Researcher: The target is a DUF1579 domain-containing protein from the Telluria group.

Target sequence: MSVPQAYEGLWRRKGIWRTNGSSDLVTPVWWFQAADFHIDLRIPVDRKAMTGFAGTTVVEGERCEWRPEIAYPFVSPELDAGFMRFDSDDALHEAGVDGSYKEDWWREAGGPATSNRTVLEDGRIQYEIACGEFLARATGKPHKAADITIWRQTPGGPWRIIASTTAARENVIVETP

Starting minibinder sequence: DKLFDALVLNVVNAVMLYANGIIDKDQLDDQIDFLYDVAVELYGKITDDPELIKKKFDDVKDVAYKIVLERTGTDYRN

Predicted structure:
């Protein structure tokens, strides 16, 4: 069942607040959402706790659940679901279903988003989501670390990698992703 | 050499995931093989000498495992 159109887009995390009193207002997080799929990438400055994932998204009422198929460093078995509230068209509040955290998101690029899931000849799974001037691609196998990369296009021009699980690729400029 | 330093960072991170029990040895080996492919792609834009690229990546690994040894007290190379 497709995700409501209001969810489609590129969301950036403003912050996360946990019930233990800790918070993180600085880690860059990208959440790409299409009608069926998501790609999420989270890159702390030191990259020690870097994570990312891609898979299907299920929305029932206000409950949104992320079901990753591939991930960096690997797919977590833990439930990833939140109760979602739109504070505006471009601002989204997420409260974890277990009550352990709250997150605020803002929309950097609007929907609609287009997406694709492909199985490559070598058996790797590839997700792509395009939204506005951004493209995200996640490629991997379920039991292996995925490669997750985000490009941004200069209008009428080339693409630049703005974030990647592979630090060496960041800021590389290409004519096509 | 910015590309060298970035590749060292990537290898260090992969080895630390293994050292912390987050991934197993097969997953570490696969990640390192993938990072070698990245090195071939990116160094290939500035040299056409495949033996130089291999040497550069061997050096990346040597530096990365030294860093992990200094941080953890354990040599994870084998």
């Amino acid at each position: 069942m497709s995700v409501p159109q209001a969810y489609e887009g590129l969301w950036r995390r403003k912050g996360i607040w946990r019930t233990n009193g800790s918070s993180d207002l600085v880690t860059p997080v990208w959440w790409f959402q299409a009608a069926d799929f998501h790609i999420d990438l989270r890159i702390p400055v030191d990259r020690k706790a870097m994570t990312g994932f891609a898979g299907t998204t299920v929305v029932e009422g206000e409950r949104c659940e992320w079901r990753p198929e591939i991930a960096y460093p690997f797919v977590s078995p833990e439930l990833d679901a939140g109760f979602m509230r739109f504070d505006s068209d471009d601002a989204l509040h997420e409260a974890g279903v277990d009550g352990s955290y709250k997150e605020d998101w803002w929309r950097e690029a609007g929907g609609p988003a287009t997406s694709n899931r492909t199985v490559l000849e070598d058996g790797r799974i590839q997700y792509e989501i395009a939204c506005g001037e951004f493209l995200a691609r996640a490629t991997g196998k379920p039991h292996k670390a995925a490669d997750i990369t985000i490009w941004r296009q200069t209008p009428g021009g080339p693409w630049r990698i703005i974030a990647s699980t592979t630090a060496a690729r960041e800021n590389v400029i290409v004519e096509t992703p | 050499d910015k590309l060298f330093d970035a590749l060292v960072l990537n290898v260090v991170n992969a080895v630390m995931l293994y050292a912390n029990g987050i991934i197993d040895k097969d997953q570490l080996d696969d990640q390192i093989d993938f990072l070698y492919d990245v090195a071939v792609e990116l160094y290939g834009k500035i040299t056409d000498d495949p033996e130089l690229i291999k040497k550069k990546f061997d050096d990346v690994k040597d530096v990365a495992y030294k860093i992990v040894l200094e941080r953890t007290g354990t040599d994870y190379r084998n």

Modeller: All structures and binding outcomes here are computed predictions, with no measurements behind them.

Researcher: In which direction does the binder change M16E shift predicted affinity?

Modeller: Upward; affinity likely rises. Met16, on the binder's first helix, has no stable contact with the target, while Glu16 just reaches target Lys48. The contact is marginal, but a negative charge near that lysine plausibly adds attraction. This mutant becomes the template, the design on which the next change is made.

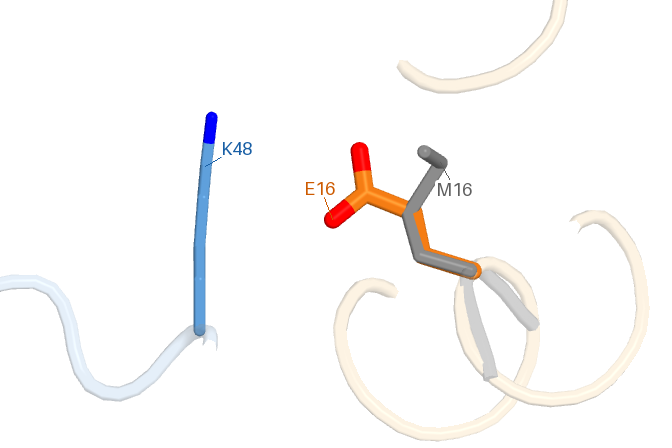
M16E is shown near target Lys48, with the old side chain gray, the new one orange and target residues blue. Each close-up shows one of several predicted models, with close polar atoms joined by dashes; the text follows the consensus of the predictions, so the two can differ.

Researcher: Is N13T a neutral change as far as binding goes?

Modeller: No, it is predicted to be beneficial. Binder Asn13 only grazes target Arg47, whereas Thr13 packs against it, perhaps helped by threonine's methyl group. Binder Glu16 and Leu17 also settle against target Lys48, binder Ile23 meets target Phe74, and binder Arg71 no longer sits near the like charge of Lys48. The template takes on N13T.

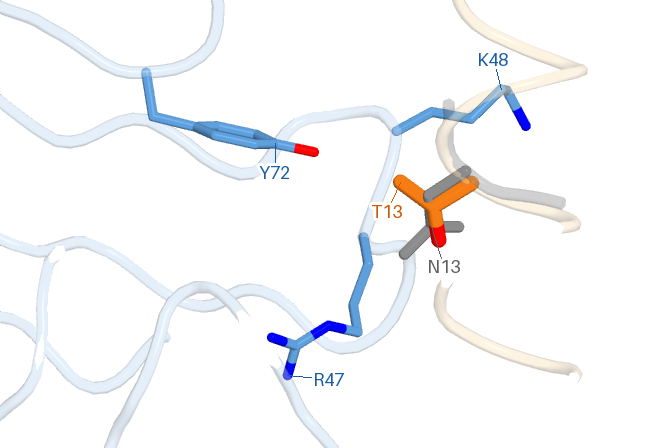
N13T is shown with target Arg47, Lys48 and Tyr72.

Researcher: If V38H is the only difference from the template, does binding stay the same?

Modeller: No, it is expected to fall sharply. Val38, on the binder's second helix, rests against target Thr166 and Arg169. With histidine there, the binder has no reliable placement on the target. A larger, polar ring may not fit where the compact valine does, and Val38 stays.

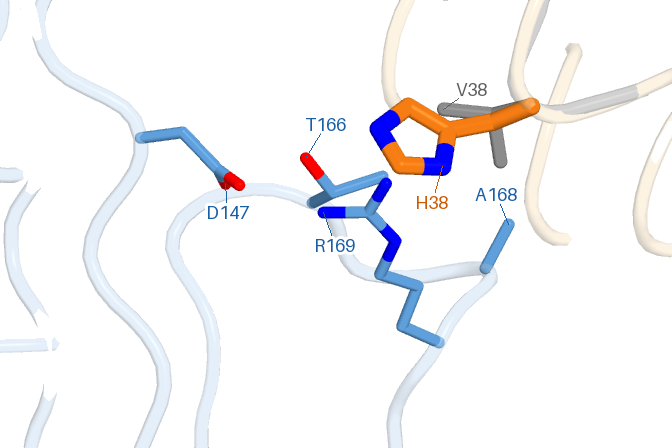
V38H is overlaid on the template's pose, with target Asp147, Thr166, Ala168 and Arg169.

Researcher: Is the N10I mutant a better binder than the template?

Modeller: No, it is predicted to be far poorer. Asn10, on the binder's first helix, hydrogen-bonds to the backbone of target Thr165, Ala167 and Ala168 and packs against Thr166 and Ala167. An isoleucine side chain cannot form those bonds, which probably explains why no convincing complex emerges. The change is dropped.

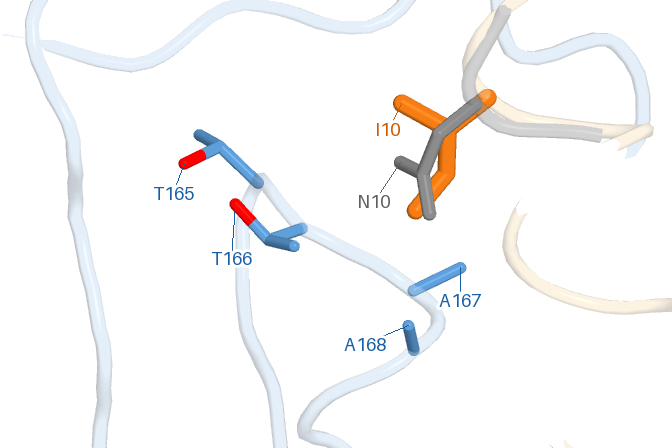
N10I is overlaid on the template's pose, beside target Thr165 through Ala168.

Researcher: Which way does N10Y move affinity?

Modeller: Steeply downward, by prediction. The mutant's position on the target is too uncertain to assign contacts. Tyrosine can hydrogen-bond, but its hydroxyl sits beyond a bulky ring, presumably too far out to replace the bonds from binder Asn10 to the target backbone. The template is unchanged.

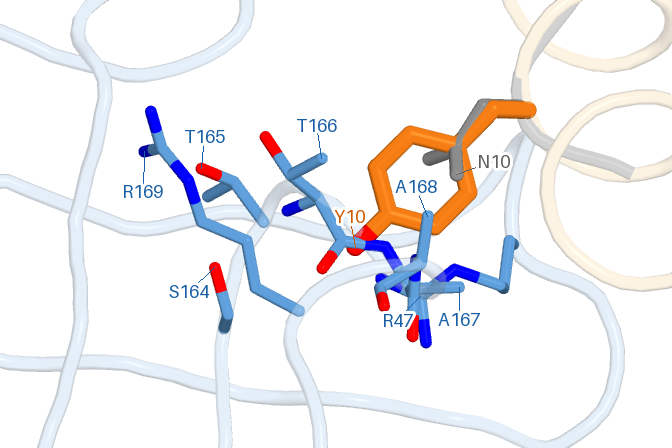
N10Y is overlaid on the template's pose, with target Arg47 and Ser164 through Arg169.

Researcher: Is Q31F neutral for binding?

Modeller: No, it is modelled as strongly detrimental. Gln31, on the binder's second helix, lies against target Ala145, and the phenylalanine mutant finds no well-defined binding position. A rigid aromatic ring may crowd a target loop that accommodates flexible, polar glutamine. Gln31 is kept.

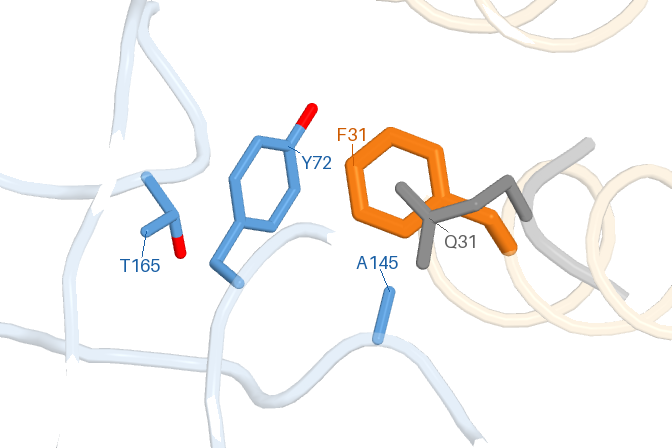
Q31F is shown with target Tyr72, Ala145 and Thr165.

Researcher: With F34S as the sole difference, does binding remain the same?

Modeller: Yes, predicted binding is about the same. Binder Phe34 leans on target Asp147, while serine makes no lasting contact. Binder Gln27 loses its hydrogen bond to the backbone of target His143, and binder Val38 parts from target Arg169, but binder Leu9 gains packing against target Ala167. The ring appears dispensable, though with no gain the template keeps it.

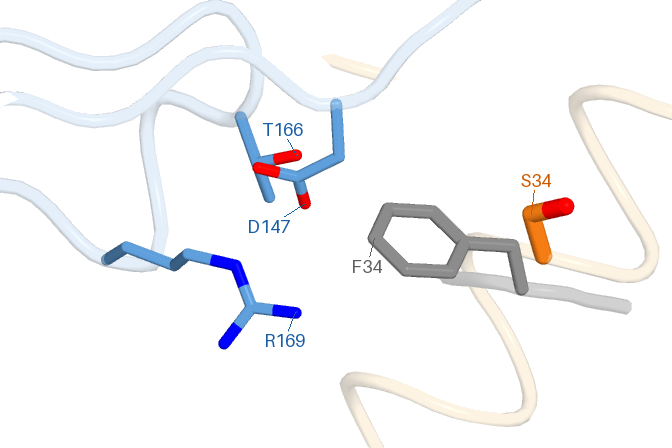
F34S is shown with target Asp147, Thr166 and Arg169.

Researcher: Does the D30E mutant bind better than the template?

Modeller: No, it is predicted to be a poorer binder. At this position on the binder's second helix, both aspartate and glutamate pack against target Lys144 and form a salt bridge with it, so the local contacts don't explain the drop. Binder Ile23 does lose contact with target Phe74, which may reflect a small shift of the binder. Asp30 stays.

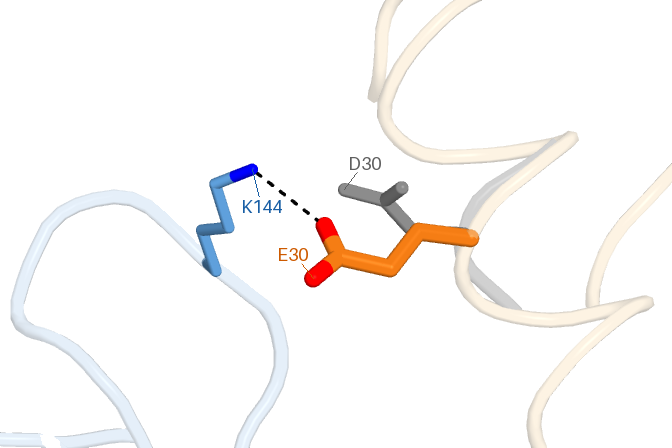
D30E is shown beside target Lys144.

Researcher: In which direction does N10H shift affinity?

Modeller: Downward; affinity likely drops a long way, and no dependable bound arrangement is predicted. Histidine has hydrogen-bonding nitrogens, but its ring is probably too large or wrongly shaped to approach the target backbone around Ala167 as binder Asn10 does. Polarity alone seems insufficient, and the change is discarded.

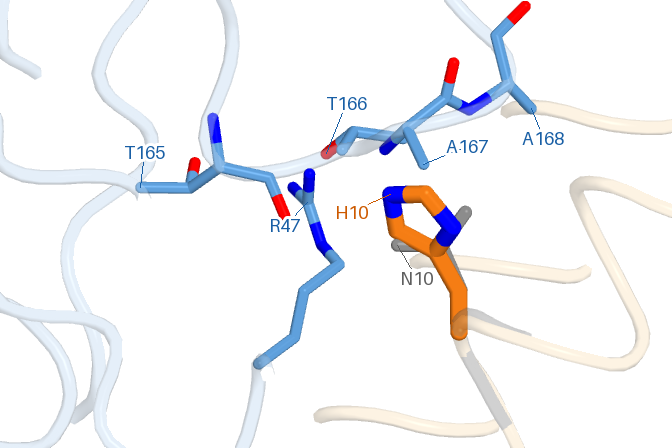
N10H is overlaid on the template's pose, with target Arg47 and Thr165 through Ala168.

Researcher: Is K61L a neutral change?

Modeller: Yes, essentially neutral in the predictions. Position 61 is on the binder's third helix, where neither lysine nor leucine keeps contact with the target. That probably explains why removing the charge matters so little. The template retains Lys61.

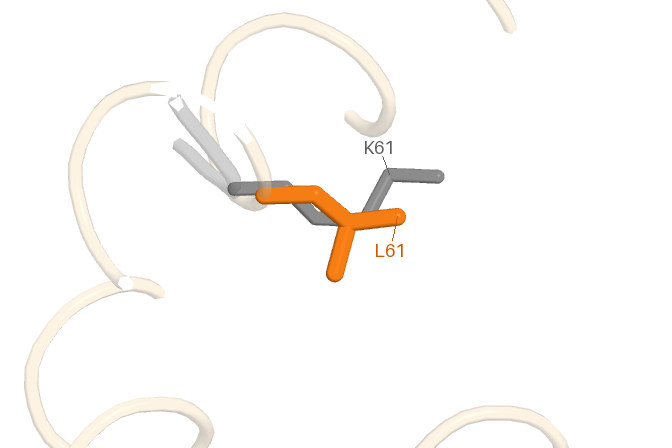
K61L is shown with no target residue close enough to draw.

Researcher: If only F34I separates a mutant from the template, is binding the same?

Modeller: No, it is expected to decrease. Ile34 gives up the contact with target Asp147, and binder Val38 loses target Arg169. Serine incurs both losses without harm, however, so they cannot be the whole explanation. Here binder Ile23 also leaves target Phe74, and nothing is gained in return. Isoleucine's branching near the backbone may disturb how the helix sits. Phe34 remains.

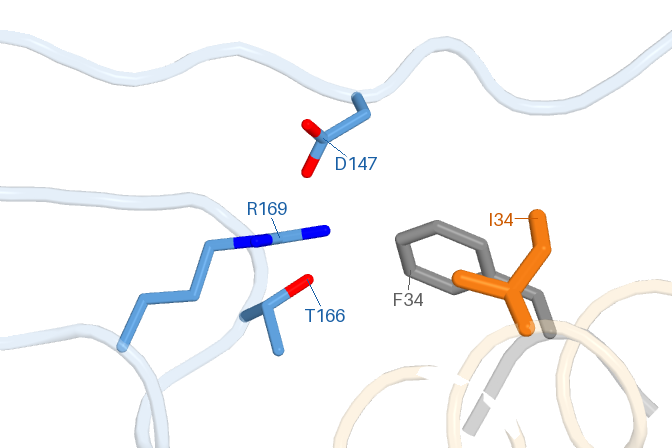
F34I is shown with target Asp147, Thr166 and Arg169.

Researcher: Is the L17Q mutant a better binder than the template?

Modeller: Yes, it is predicted to be the better binder. Leu17, on the binder's first helix, packs against target Lys48 and Tyr72. Glutamine preserves that packing and adds hydrogen bonds to Tyr72 and the backbone of Lys48, and binder Asn20 now touches that lysine too. These gains apparently outweigh the lost contacts of binder Ile22, Gln27 and Gln31 with target Phe74, His143 and Ala145, respectively. L17Q joins the template.

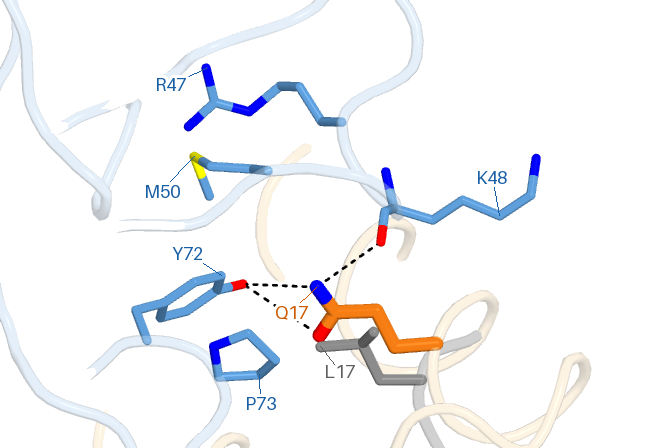
L17Q is shown with target Arg47, Lys48, Met50, Tyr72 and Pro73.

Researcher: Which way does L28K push affinity?

Modeller: Neither way; predicted affinity is about unchanged. Although the binder's second helix carries interface residues, neither Leu28 nor Lys28 engages the target consistently, so the new charge seems to have no partner there. The change is not carried forward.

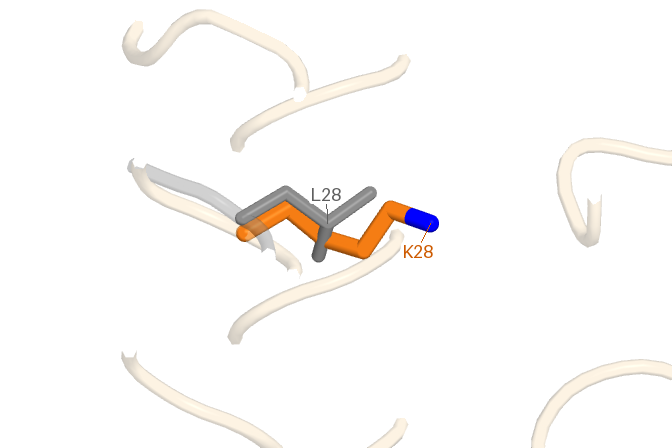
L28K is shown with no target residue near enough to appear.

Researcher: Is D30H neutral as far as binding goes?

Modeller: Yes, it is modelled as roughly neutral. In the current template, binder Asp30 only brushes target Lys144, and histidine packs against that lysine. With no steady salt bridge in this template, giving up the negative charge may cost little. Asp30 is retained.

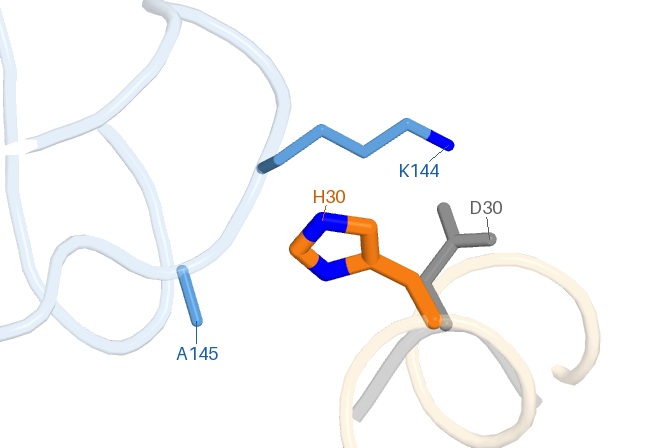
D30H is shown with target Lys144 and Ala145.

Researcher: With N10D as the only difference from the template, does binding stay the same?

Modeller: No, it is predicted to increase. Like asparagine, binder Asp10 packs against target Thr166 and Ala167 and hydrogen-bonds to the backbone of Ala167 and Ala168, although the bond to Thr165 disappears. Those alanines begin a short target helix. Helix starts expose backbone NH groups and carry a partial positive charge, so a carboxylate of nearly asparagine's shape plausibly suits them better. N10D enters the template.

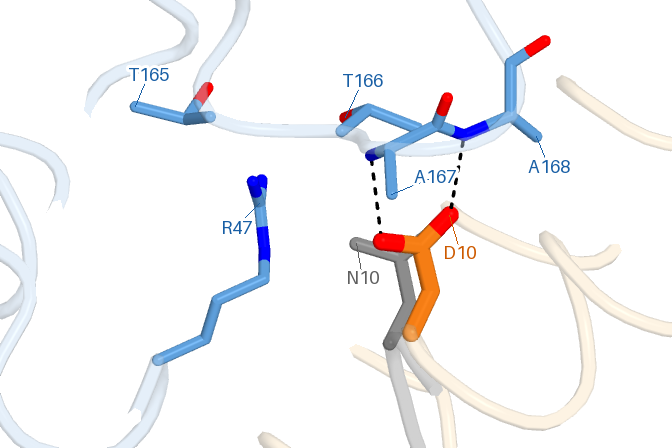
N10D is shown with target Arg47 and Thr165 through Ala168.

Researcher: Does the E16D mutant bind better than the template?

Modeller: No, they are predicted to be on par. Binder Glu16 lies against target Lys48 but also near the negative charge of target Asp46. The shorter aspartate keeps the lysine contact and avoids that close approach, with no evident benefit. Either acid seems to serve, and Glu16 stays.

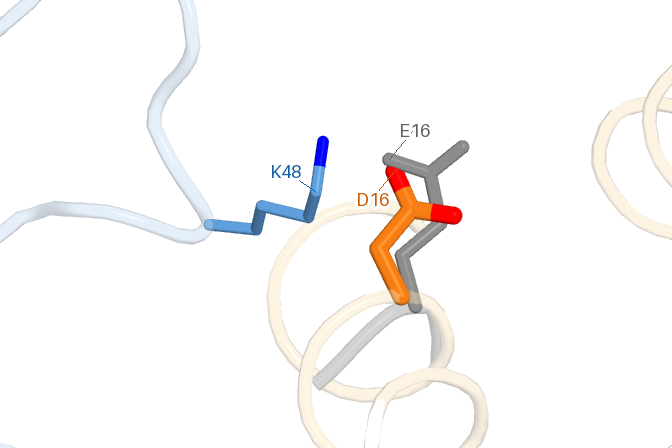
E16D is shown beside target Lys48.

Researcher: In which direction does L42F shift affinity?

Modeller: Neither; expected affinity is much the same. Leu42, on the binder's second helix, touches target Ala168, whereas phenylalanine rests against target Arg169 and Val172. This looks like an even trade of packing, and the template keeps Leu42.

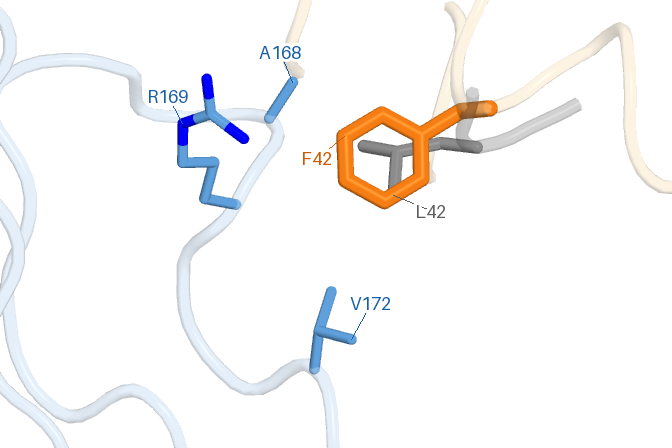
L42F is shown with target Ala168, Arg169 and Val172.

Researcher: Which design comes out best overall?

Modeller: The one carrying M16E, N13T, L17Q and N10D. It is predicted to bind far better than the starting design, and its interface is modelled with confidence.

Final sequence: DKLFDALVLDVVTAVEQYANGIIDKDQLDDQIDFLYDVAVELYGKITDDPELIKKKFDDVKDVAYKIVLERTGTDYRN

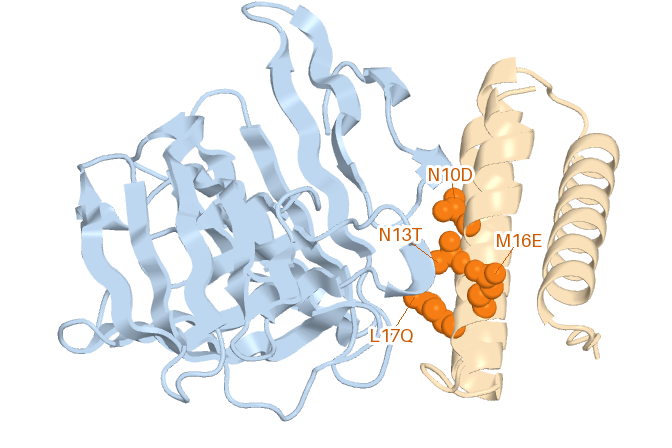
The final complex is shown with the target pale blue, the binder pale orange and the side chains that differ from the start as orange spheres.

Researcher: What does this target want from a binder?

Modeller: The predictions favor well-fitted polar side chains along the binder's first helix. Position 10 needs a short hydrogen-bond acceptor facing the backbone of target Ala167 and Ala168, with aspartate ahead of asparagine. Threonine suits position 13 against target Arg47, either acid suits position 16 beside target Lys48, and glutamine at 17 combines packing with hydrogen bonds to target Tyr72 and the Lys48 backbone.

On the second helix, they favor keeping compact Val38 against target Thr166 and Arg169. Binder Asp30 and Glu41 form salt bridges with target Lys144 and Arg169 in the final design, though histidine is tolerated at 30 in an earlier template and Glu41 is never varied. Binder Ala6, Leu7 and Leu42 provide nonpolar packing around target Ala168, and phenylalanine does about as well at 42.

The binder changes to avoid most are isoleucine, tyrosine or histidine at 10, phenylalanine at 31 and histidine at 38. Glutamate at 30 and isoleucine at 34 carry smaller predicted penalties, while the changes at 28 and 61, which make no steady contact with the target, offer no predicted gain.